# Side-chain choices in a minibinder against ribonuclease VapC

The target is VapC, a bacterial ribonuclease. The site is a mostly helical surface that mixes hydrophobic and charged side chains.

Target sequence: MNIVDSSCWLEYLSGSATGDVVAPLIEETNKLVVPVITIYEVFKKLLTEAGEEQALKVAAHMKLDRVIDVNLTVSLEAAKFSKLHKLPMADALIYATARLENCTLWTQDAHFETLEGVRFLPKKNQRN

Starting binder sequence: MSRSERIIEALARILRKPDARELSRIAEAYKARYSGDVELPALLRKALRRVIGEQLAEQSRRSQ

Here is the predicted structure of the unmutated complex.
């Protein structure tokens, strides 16, 4: 089971080279799990970059995957991970979801780079 | 044009329509109609990528 974070979703949607790396995970598997926070992050970004109409299309599409809500268990685990690994709230919620659902988290976010269950995809040209 | 490309374009035409609620109903109807087709989820994602990529490129040109 895989989780693809919001930055990887956005790379995919924009048609970038990094998007091509994650495309098999997004396109060819019924093993994709989507934290509701990832839908929030993608939607928020697309509101700015493409407008509400396109943001709604993408959110409706992501809803067709196995969506995981934030419940009490996820929230408590995320709070622990946020403190332990110094993760921002959204990152901690995504990571907690990945650990509780036994998913591999695919990400470009360096906050996750050394964490268990993570496949880190470094940004060679986008650090600045 | 291959069978997959014809399906991708048909899905893309539907996805270009502006009604987000109708898009959800259309996506569910395609899923139900093609429920034995292991390619359909991938083709729907390829169609979405095409449509959203076009719109991101369009918005970029307008911002210049």
């Amino acid at each position: 089971m895989n989780i693809v974070d919001s930055s990887c979703w956005l790379e995919y949607l924009s048609g970038s080279a990094t998007g091509d790396v994650v495309a098999p995970l997004i396109e060819e598997t019924n093993k994709l799990v989507v934290p509701v926070i990832t839908i929030y992050e993608v939607f928020k970004k697309l509101l700015t970059e493409a407008g509400e109409e396109q943001a709604l299309k993408v959110a409706a599409h992501m809803k067709l995957d196995r969506v995981i809500d934030v419940n009490l268990t996820v929230s408590l685990e995320a709070a622990k991970f946020s403190k332990l690994h110094k993760l921002p709230m959204a990152d901690a919620l995504i990571y907690a979801t990945a650990r509780l659902e036994n998913c591999t988290l695919w990400t470009q976010d360096a906050h996750f780079e050394t964490l268990e269950g993570v496949r880190f995809l470094p940004k060679k040209n986008q650090r600045n | 044009m291959s069978r997959s490309e014809r399906i991708i374009e048909a899905l893309a035409r539907i996805l270009r329509k502006p009604d987000a609620r109708e898009l959800s109903r259309i996506a569910e109807a395609y899923k139900a109609r093609y429920s034995g087709d292991v390619e359909l989820p991938a083709l729907l994602r390829k169609a979405l990528r095409r449509v959203i990529g076009e719109q991101l490129a369009e918005q970029s040109r307008r911002s210049q």

The binder has 64 residues, and its helix 3 supplies most of the starting contacts. Nothing here is measured: every structure and outcome is a computational prediction. Each variant puts one substitution into the best design so far and is compared with that design.

## 1. R49->A

Does the R49->A variant show enhanced predicted affinity over the starting design?

Result: No, it is diminished. In helix 3, binder R49 lies against target Y12, hydrogen bonds to its backbone and forms a salt bridge with target D20. Alanine has neither the reach nor the charge for this, which may be why the variant cannot be placed reliably on the target. R49 stays.

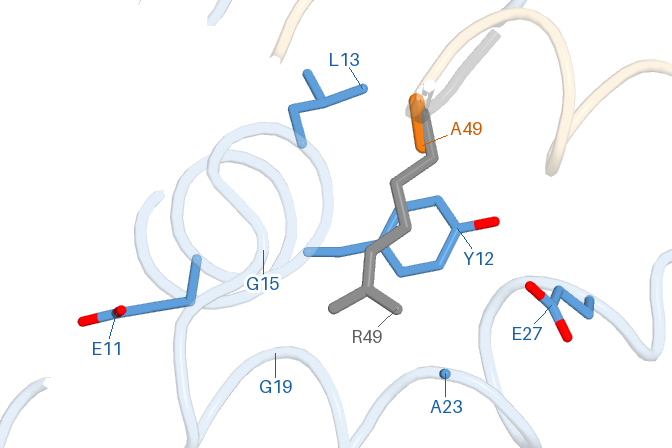
R49->A is shown with the old side chain in gray, the new one in orange, and target residues including Y12, L13 and E27 in blue. Each close-up shows one of several predicted models, with close polar atoms joined by dashes; the text counts only contacts that most of the models share.

## 2. L15->S

Is L15->S expected to increase the binder's affinity for the target?

Result: No; a decrease is expected. Binder L15, in helix 1, makes a backbone hydrogen bond to target K57, whereas the serine variant has no dependable bound position. Serine has the same backbone, so that contact does not explain the loss; perhaps leucine supports the binder's own fold. L15 stays.

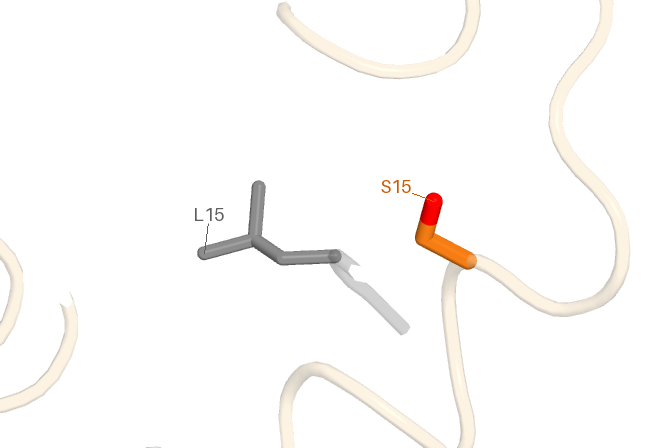
L15->S is shown with the variant laid onto the earlier design's pose and no target residue close enough to draw.

## 3. R49->V

True or false: R49->V would cost the binder some of its predicted binding.

Result: True, and the predicted loss is large. Valine cannot replace arginine's hydrogen bond to target Y12 or its salt bridge with target D20, and the binder's placement becomes uncertain. Valine also branches close to the backbone, which suits helices poorly and may explain why it fares worse than alanine. The variant is dropped.

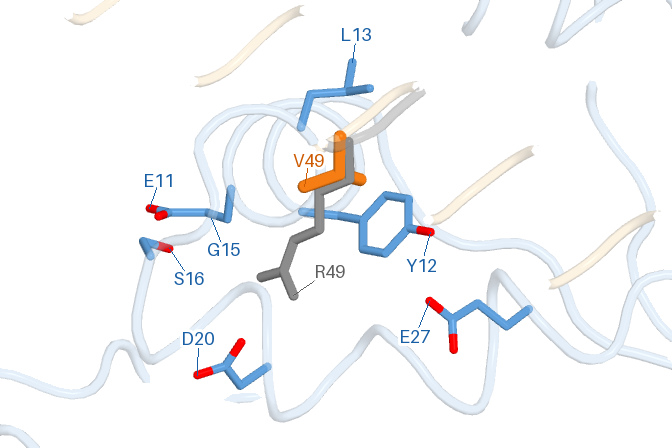
R49->V is shown near target Y12, L13, D20 and E27.

## 4. R49->W

What's the binding verdict on R49->W?

Result: Unfavorable, with much weaker predicted binding. Tryptophan offers a broad ring but no positive charge to pair with target D20, and no convincing complex emerges. Small, branched and aromatic replacements all lose ground, suggesting that arginine's charge and reach matter more than bulk. The starting design remains the best so far.

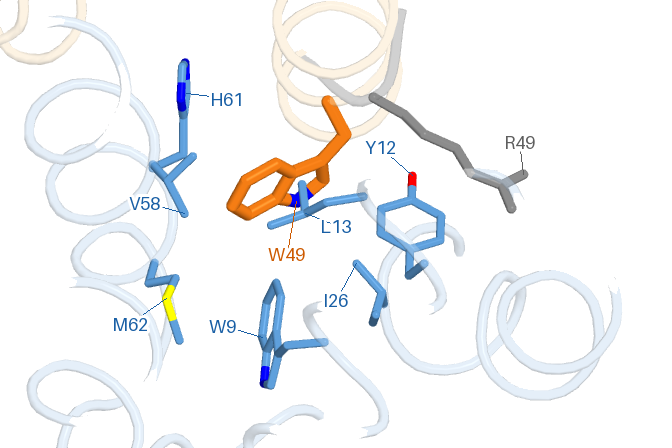
R49->W is shown near target W9, Y12, I26 and H61.

## 5. R45->K

Does the R45->K variant show enhanced predicted affinity over the best design so far?

Result: Yes, it is enhanced. At this helix 3 position, lysine preserves arginine's hydrogen bonds with target Y12 and I26, its packing against I26 and E27, and its salt bridge with D65. It gives up the packing and hydrogen bond with target H61 and meets target T29 instead. Its slimmer tip may fit here more easily. K45 is carried forward.

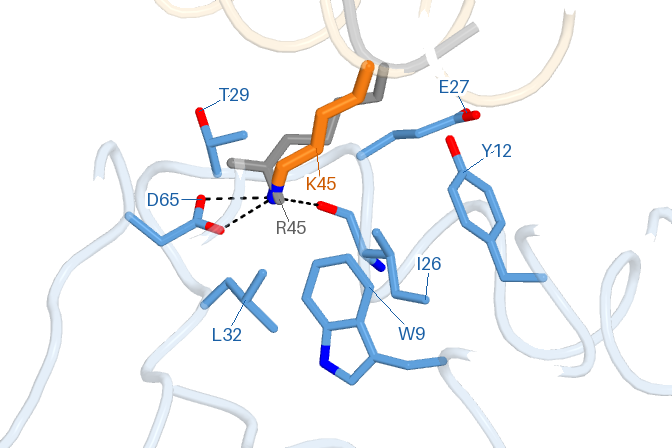
R45->K is shown near target Y12, I26, E27, T29 and D65.

## 6. A20->I

Is A20->I expected to increase affinity?

Result: No; essentially no change is expected. Binder A20, in helix 2, rests against target L56 and K57, while isoleucine meets only L56. Elsewhere, binder A27 loses touch with target L64, and binder K45 trades packing against target T29 for a hydrogen bond to it. The extra hydrophobic bulk seems to buy nothing, and A20 stays.

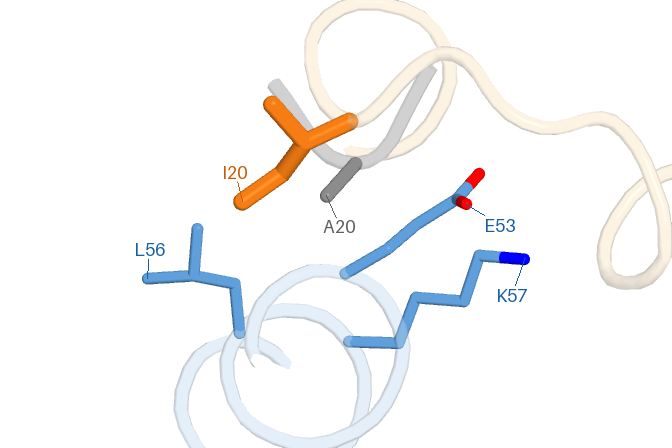
A20->I is shown near target E53, L56 and K57.

## 7. A20->L

True or false: A20->L would cost the binder some of its predicted binding.

Result: False; predicted binding is retained. Leucine keeps alanine's contact with target K57 and loses target L56, the reverse of isoleucine. Binder K45 again switches to a hydrogen bond with target T29. Position 20 appears to tolerate larger side chains without rewarding them, so alanine remains.

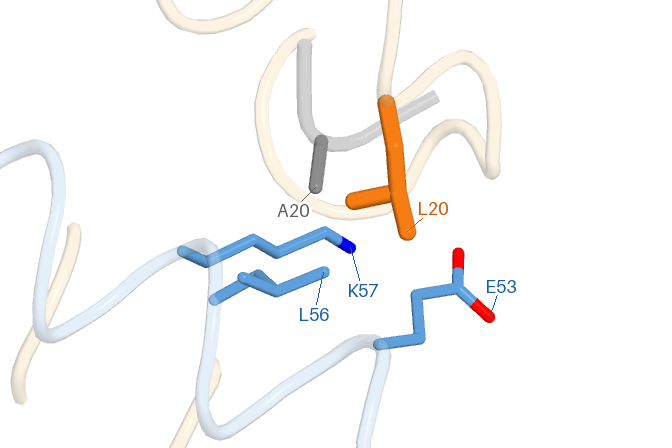
A20->L is shown near target E53, L56 and K57.

## 8. K45->T

What's the binding verdict on K45->T?

Result: Indifferent, with no real change predicted. Threonine loses lysine's salt bridge with target D65 and its hydrogen bonds with Y12 and I26. It sits against target Y12, E27 and H61 and hydrogen bonds to H61, which may compensate. A positive charge therefore looks dispensable here, although K45 is kept.

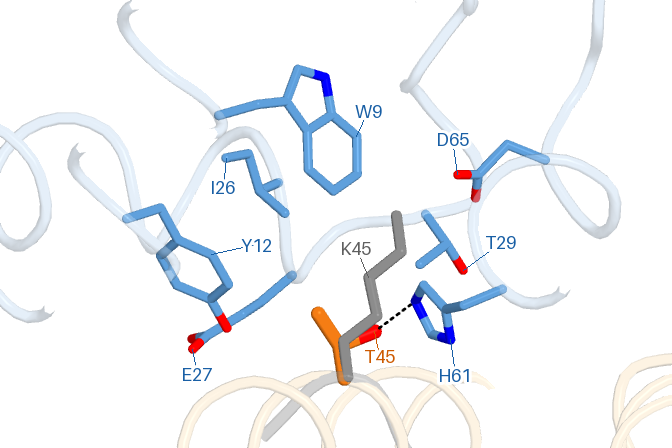
K45->T is shown near target Y12, E27, H61 and D65.

## 9. R49->W alongside K45

Does R49->W enhance predicted affinity now that the binder carries K45?

Result: No, it is greatly diminished. Arginine still engages target Y12 and D20 in the best design so far, and tryptophan again leaves the binder without a reliable placement. Lysine at position 45 evidently does not lessen the need for R49, which stays.

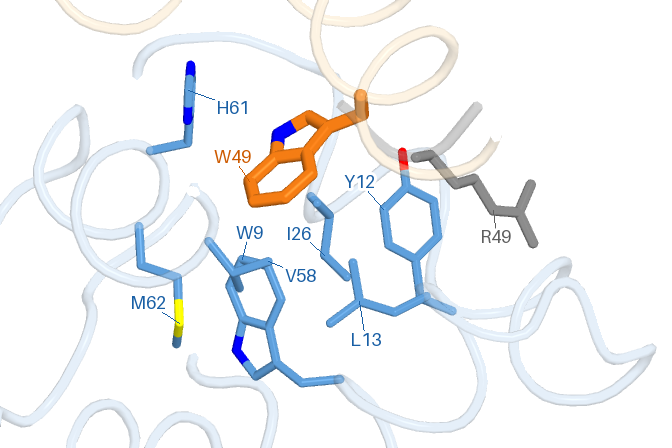
R49->W is shown near target Y12, L13, V58 and H61.

## 10. P18->A

Is P18->A expected to increase affinity?

Result: Yes, a large increase is expected. Binder P18 lies in the loop before helix 2 and only grazes target E53 and K57; alanine just brushes K57. Binder L56 gains contact with target Q54, while binder K45, I52 and Q55 lose their packing against target T29, L13 and Q54, respectively.

These shifts do not explain so large a gain. One possibility is that removing proline's rigid ring lets the loop position the helices better. A18 is carried forward with K45.

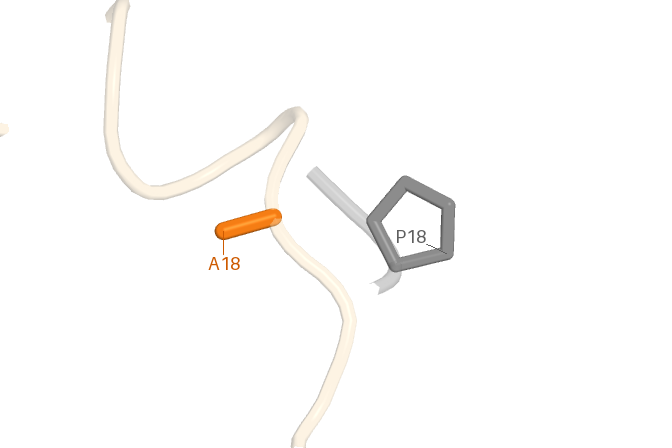
P18->A is shown with the old binder laid onto the new pose and no target residue close enough to draw.

## 11. L23->W

True or false: L23->W would cost the binder some of its predicted binding.

Result: False; predicted binding holds about steady. Leucine and tryptophan both lean from helix 2 onto target K57. Binder I52 exchanges target K57 for L13, binder Q59 gains a hydrogen bond to the backbone of target A50, and binder P41 parts from target T29. The changes appear to balance, and L23 stays.

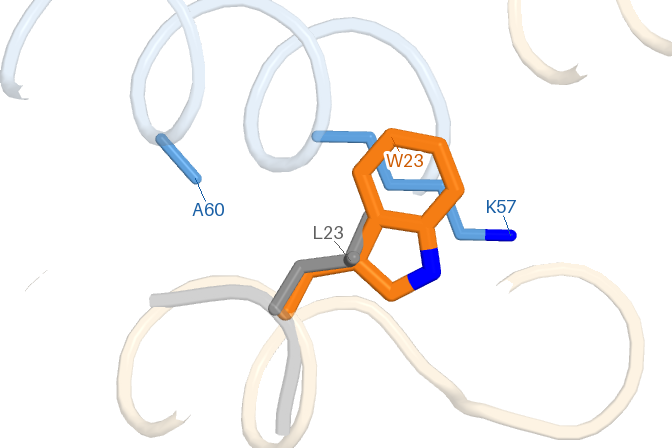
L23->W is shown near target K57 and A60.

## 12. I52->P

What's the binding verdict on I52->P?

Result: Unfavorable, with far weaker predicted binding. Binder I52 nestles against target K57, V58 and H61, whereas the proline variant yields no trustworthy complex. Proline lacks the backbone hydrogen needed for helical hydrogen bonding, so it probably distorts helix 3 as well as removing hydrophobic packing. This variant cannot separate the two effects. I52 stays.

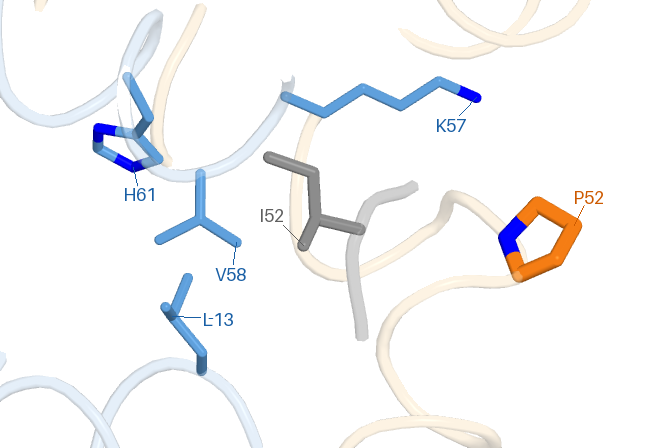
I52->P is shown with the variant laid onto the earlier design's pose, near target L13, K57, V58 and H61.

## 13. P41->M

Does the P41->M variant show enhanced predicted affinity over the best design so far?

Result: Yes, it is greatly enhanced. Binder P41, early in helix 3, touches target T29, yet methionine makes no lasting contact with the target. Elsewhere, binder A20, V38 and I52 gain packing against target E53, N30 and L13, respectively, and binder A27 loses target L64. The benefit is probably indirect: methionine suits a helix much better than proline and may help seat the whole segment. M41 joins A18 and K45.

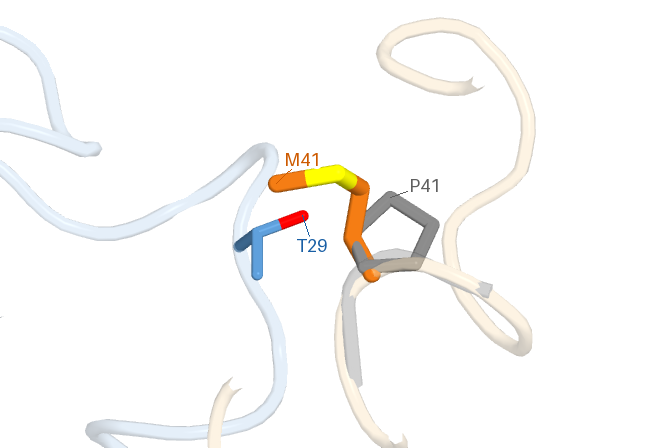
P41->M is shown near target T29.

## 14. M41->T

Is M41->T expected to increase affinity?

Result: No; a decrease is expected. Neither residue keeps a consistent hold on the target. Binder A27 gains contact with target A60 and L64, and binder E28 forms a salt bridge with target K63. However, binder K31 loses its hydrogen bond to the backbone of target L64, and binder I52 leaves target L13. Threonine, like proline, favors helices less than methionine does, which fits a structural role for this position. M41 stays.

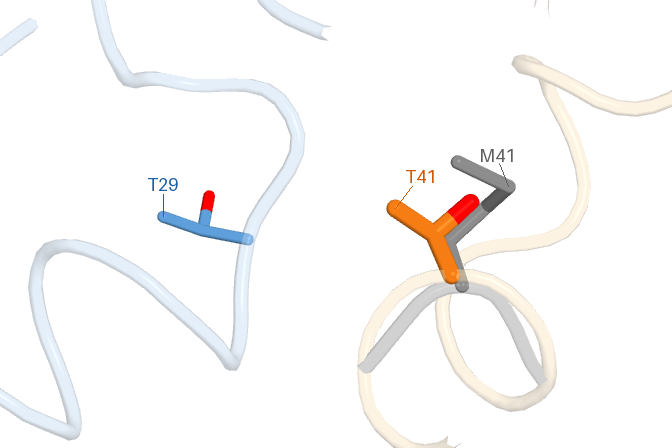
M41->T is shown near target T29.

## 15. V38->L

True or false: V38->L would cost the binder some of its predicted binding.

Result: False; predicted binding is retained. Near the start of helix 3, either side chain rests against target N30. Binder A20 loses its packing against target E53, at no apparent cost. The two hydrophobic residues seem to do the same job, and V38 stays.

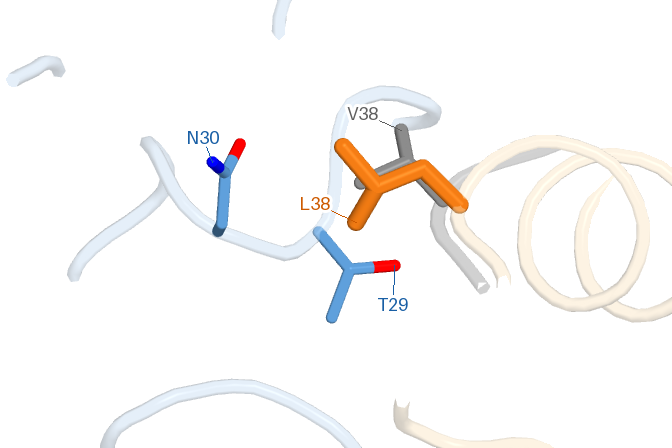
V38->L is shown near target T29 and N30.

## 16. Q55->N

What's the binding verdict on Q55->N?

Result: Indifferent, with predicted binding about the same. Binder Q55, in helix 3, hydrogen bonds to target K57, while the shorter asparagine touches and hydrogen bonds to target Q54. Binder L56 loses contact with that same Q54, and binder Q59 gains a hydrogen bond to the backbone of target A50. One polar arrangement seems as good as the other, and Q55 stays.

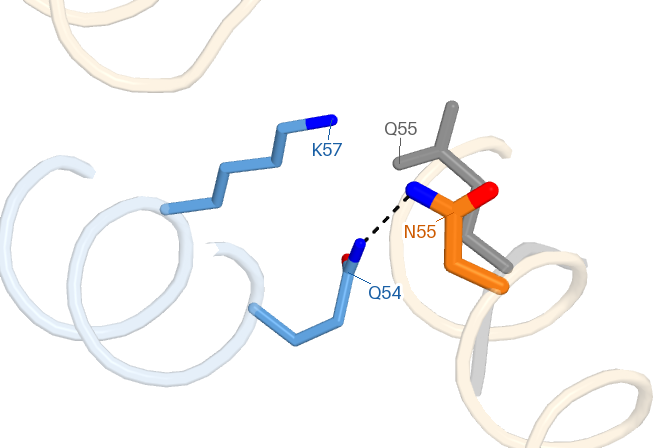
Q55->N is shown near target Q54 and K57.

## What this target wants from a binder

The best design overall is variant 13, which carries P18->A, P41->M and R45->K. It is predicted to bind far better than the starting design, and its interface is modelled with confidence.

Final binder sequence: MSRSERIIEALARILRKADARELSRIAEAYKARYSGDVELMALLKKALRRVIGEQLAEQSRRSQ

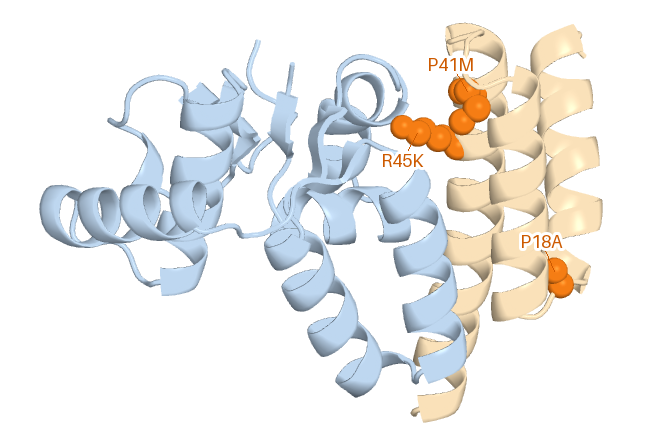
The whole final complex is shown with the target in pale blue, the binder in pale orange and the side chains that differ from the start as orange spheres.

The predictions favor an interface carried by binder helix 3. Its hydrophobic I52 meets target L13, K57, V58 and H61, supported by binder L48 against target H61 and binder L44 against target L64. Nearby, binder K45, K46 and R49 pair with the target's acidic D65, E27 and D20, respectively. Arginine is preferred at position 49 over every alternative tried, whereas position 45 does better with the smaller lysine or threonine. Binder L44, K46 and L48 are never varied, so their roles are inferred from contacts alone.

Other binder positions are more forgiving: 20, 23 and 38 accept larger hydrophobic side chains, and 55 accepts a shorter amide, all without predicted gain. The largest predicted gains come from alanine at 18 and methionine at 41, both replacing prolines and probably acting through the binder's shape. The predictions therefore favor keeping those residues, and avoiding serine at 15, threonine at 41, proline within helix 3 and the loss of arginine at 49.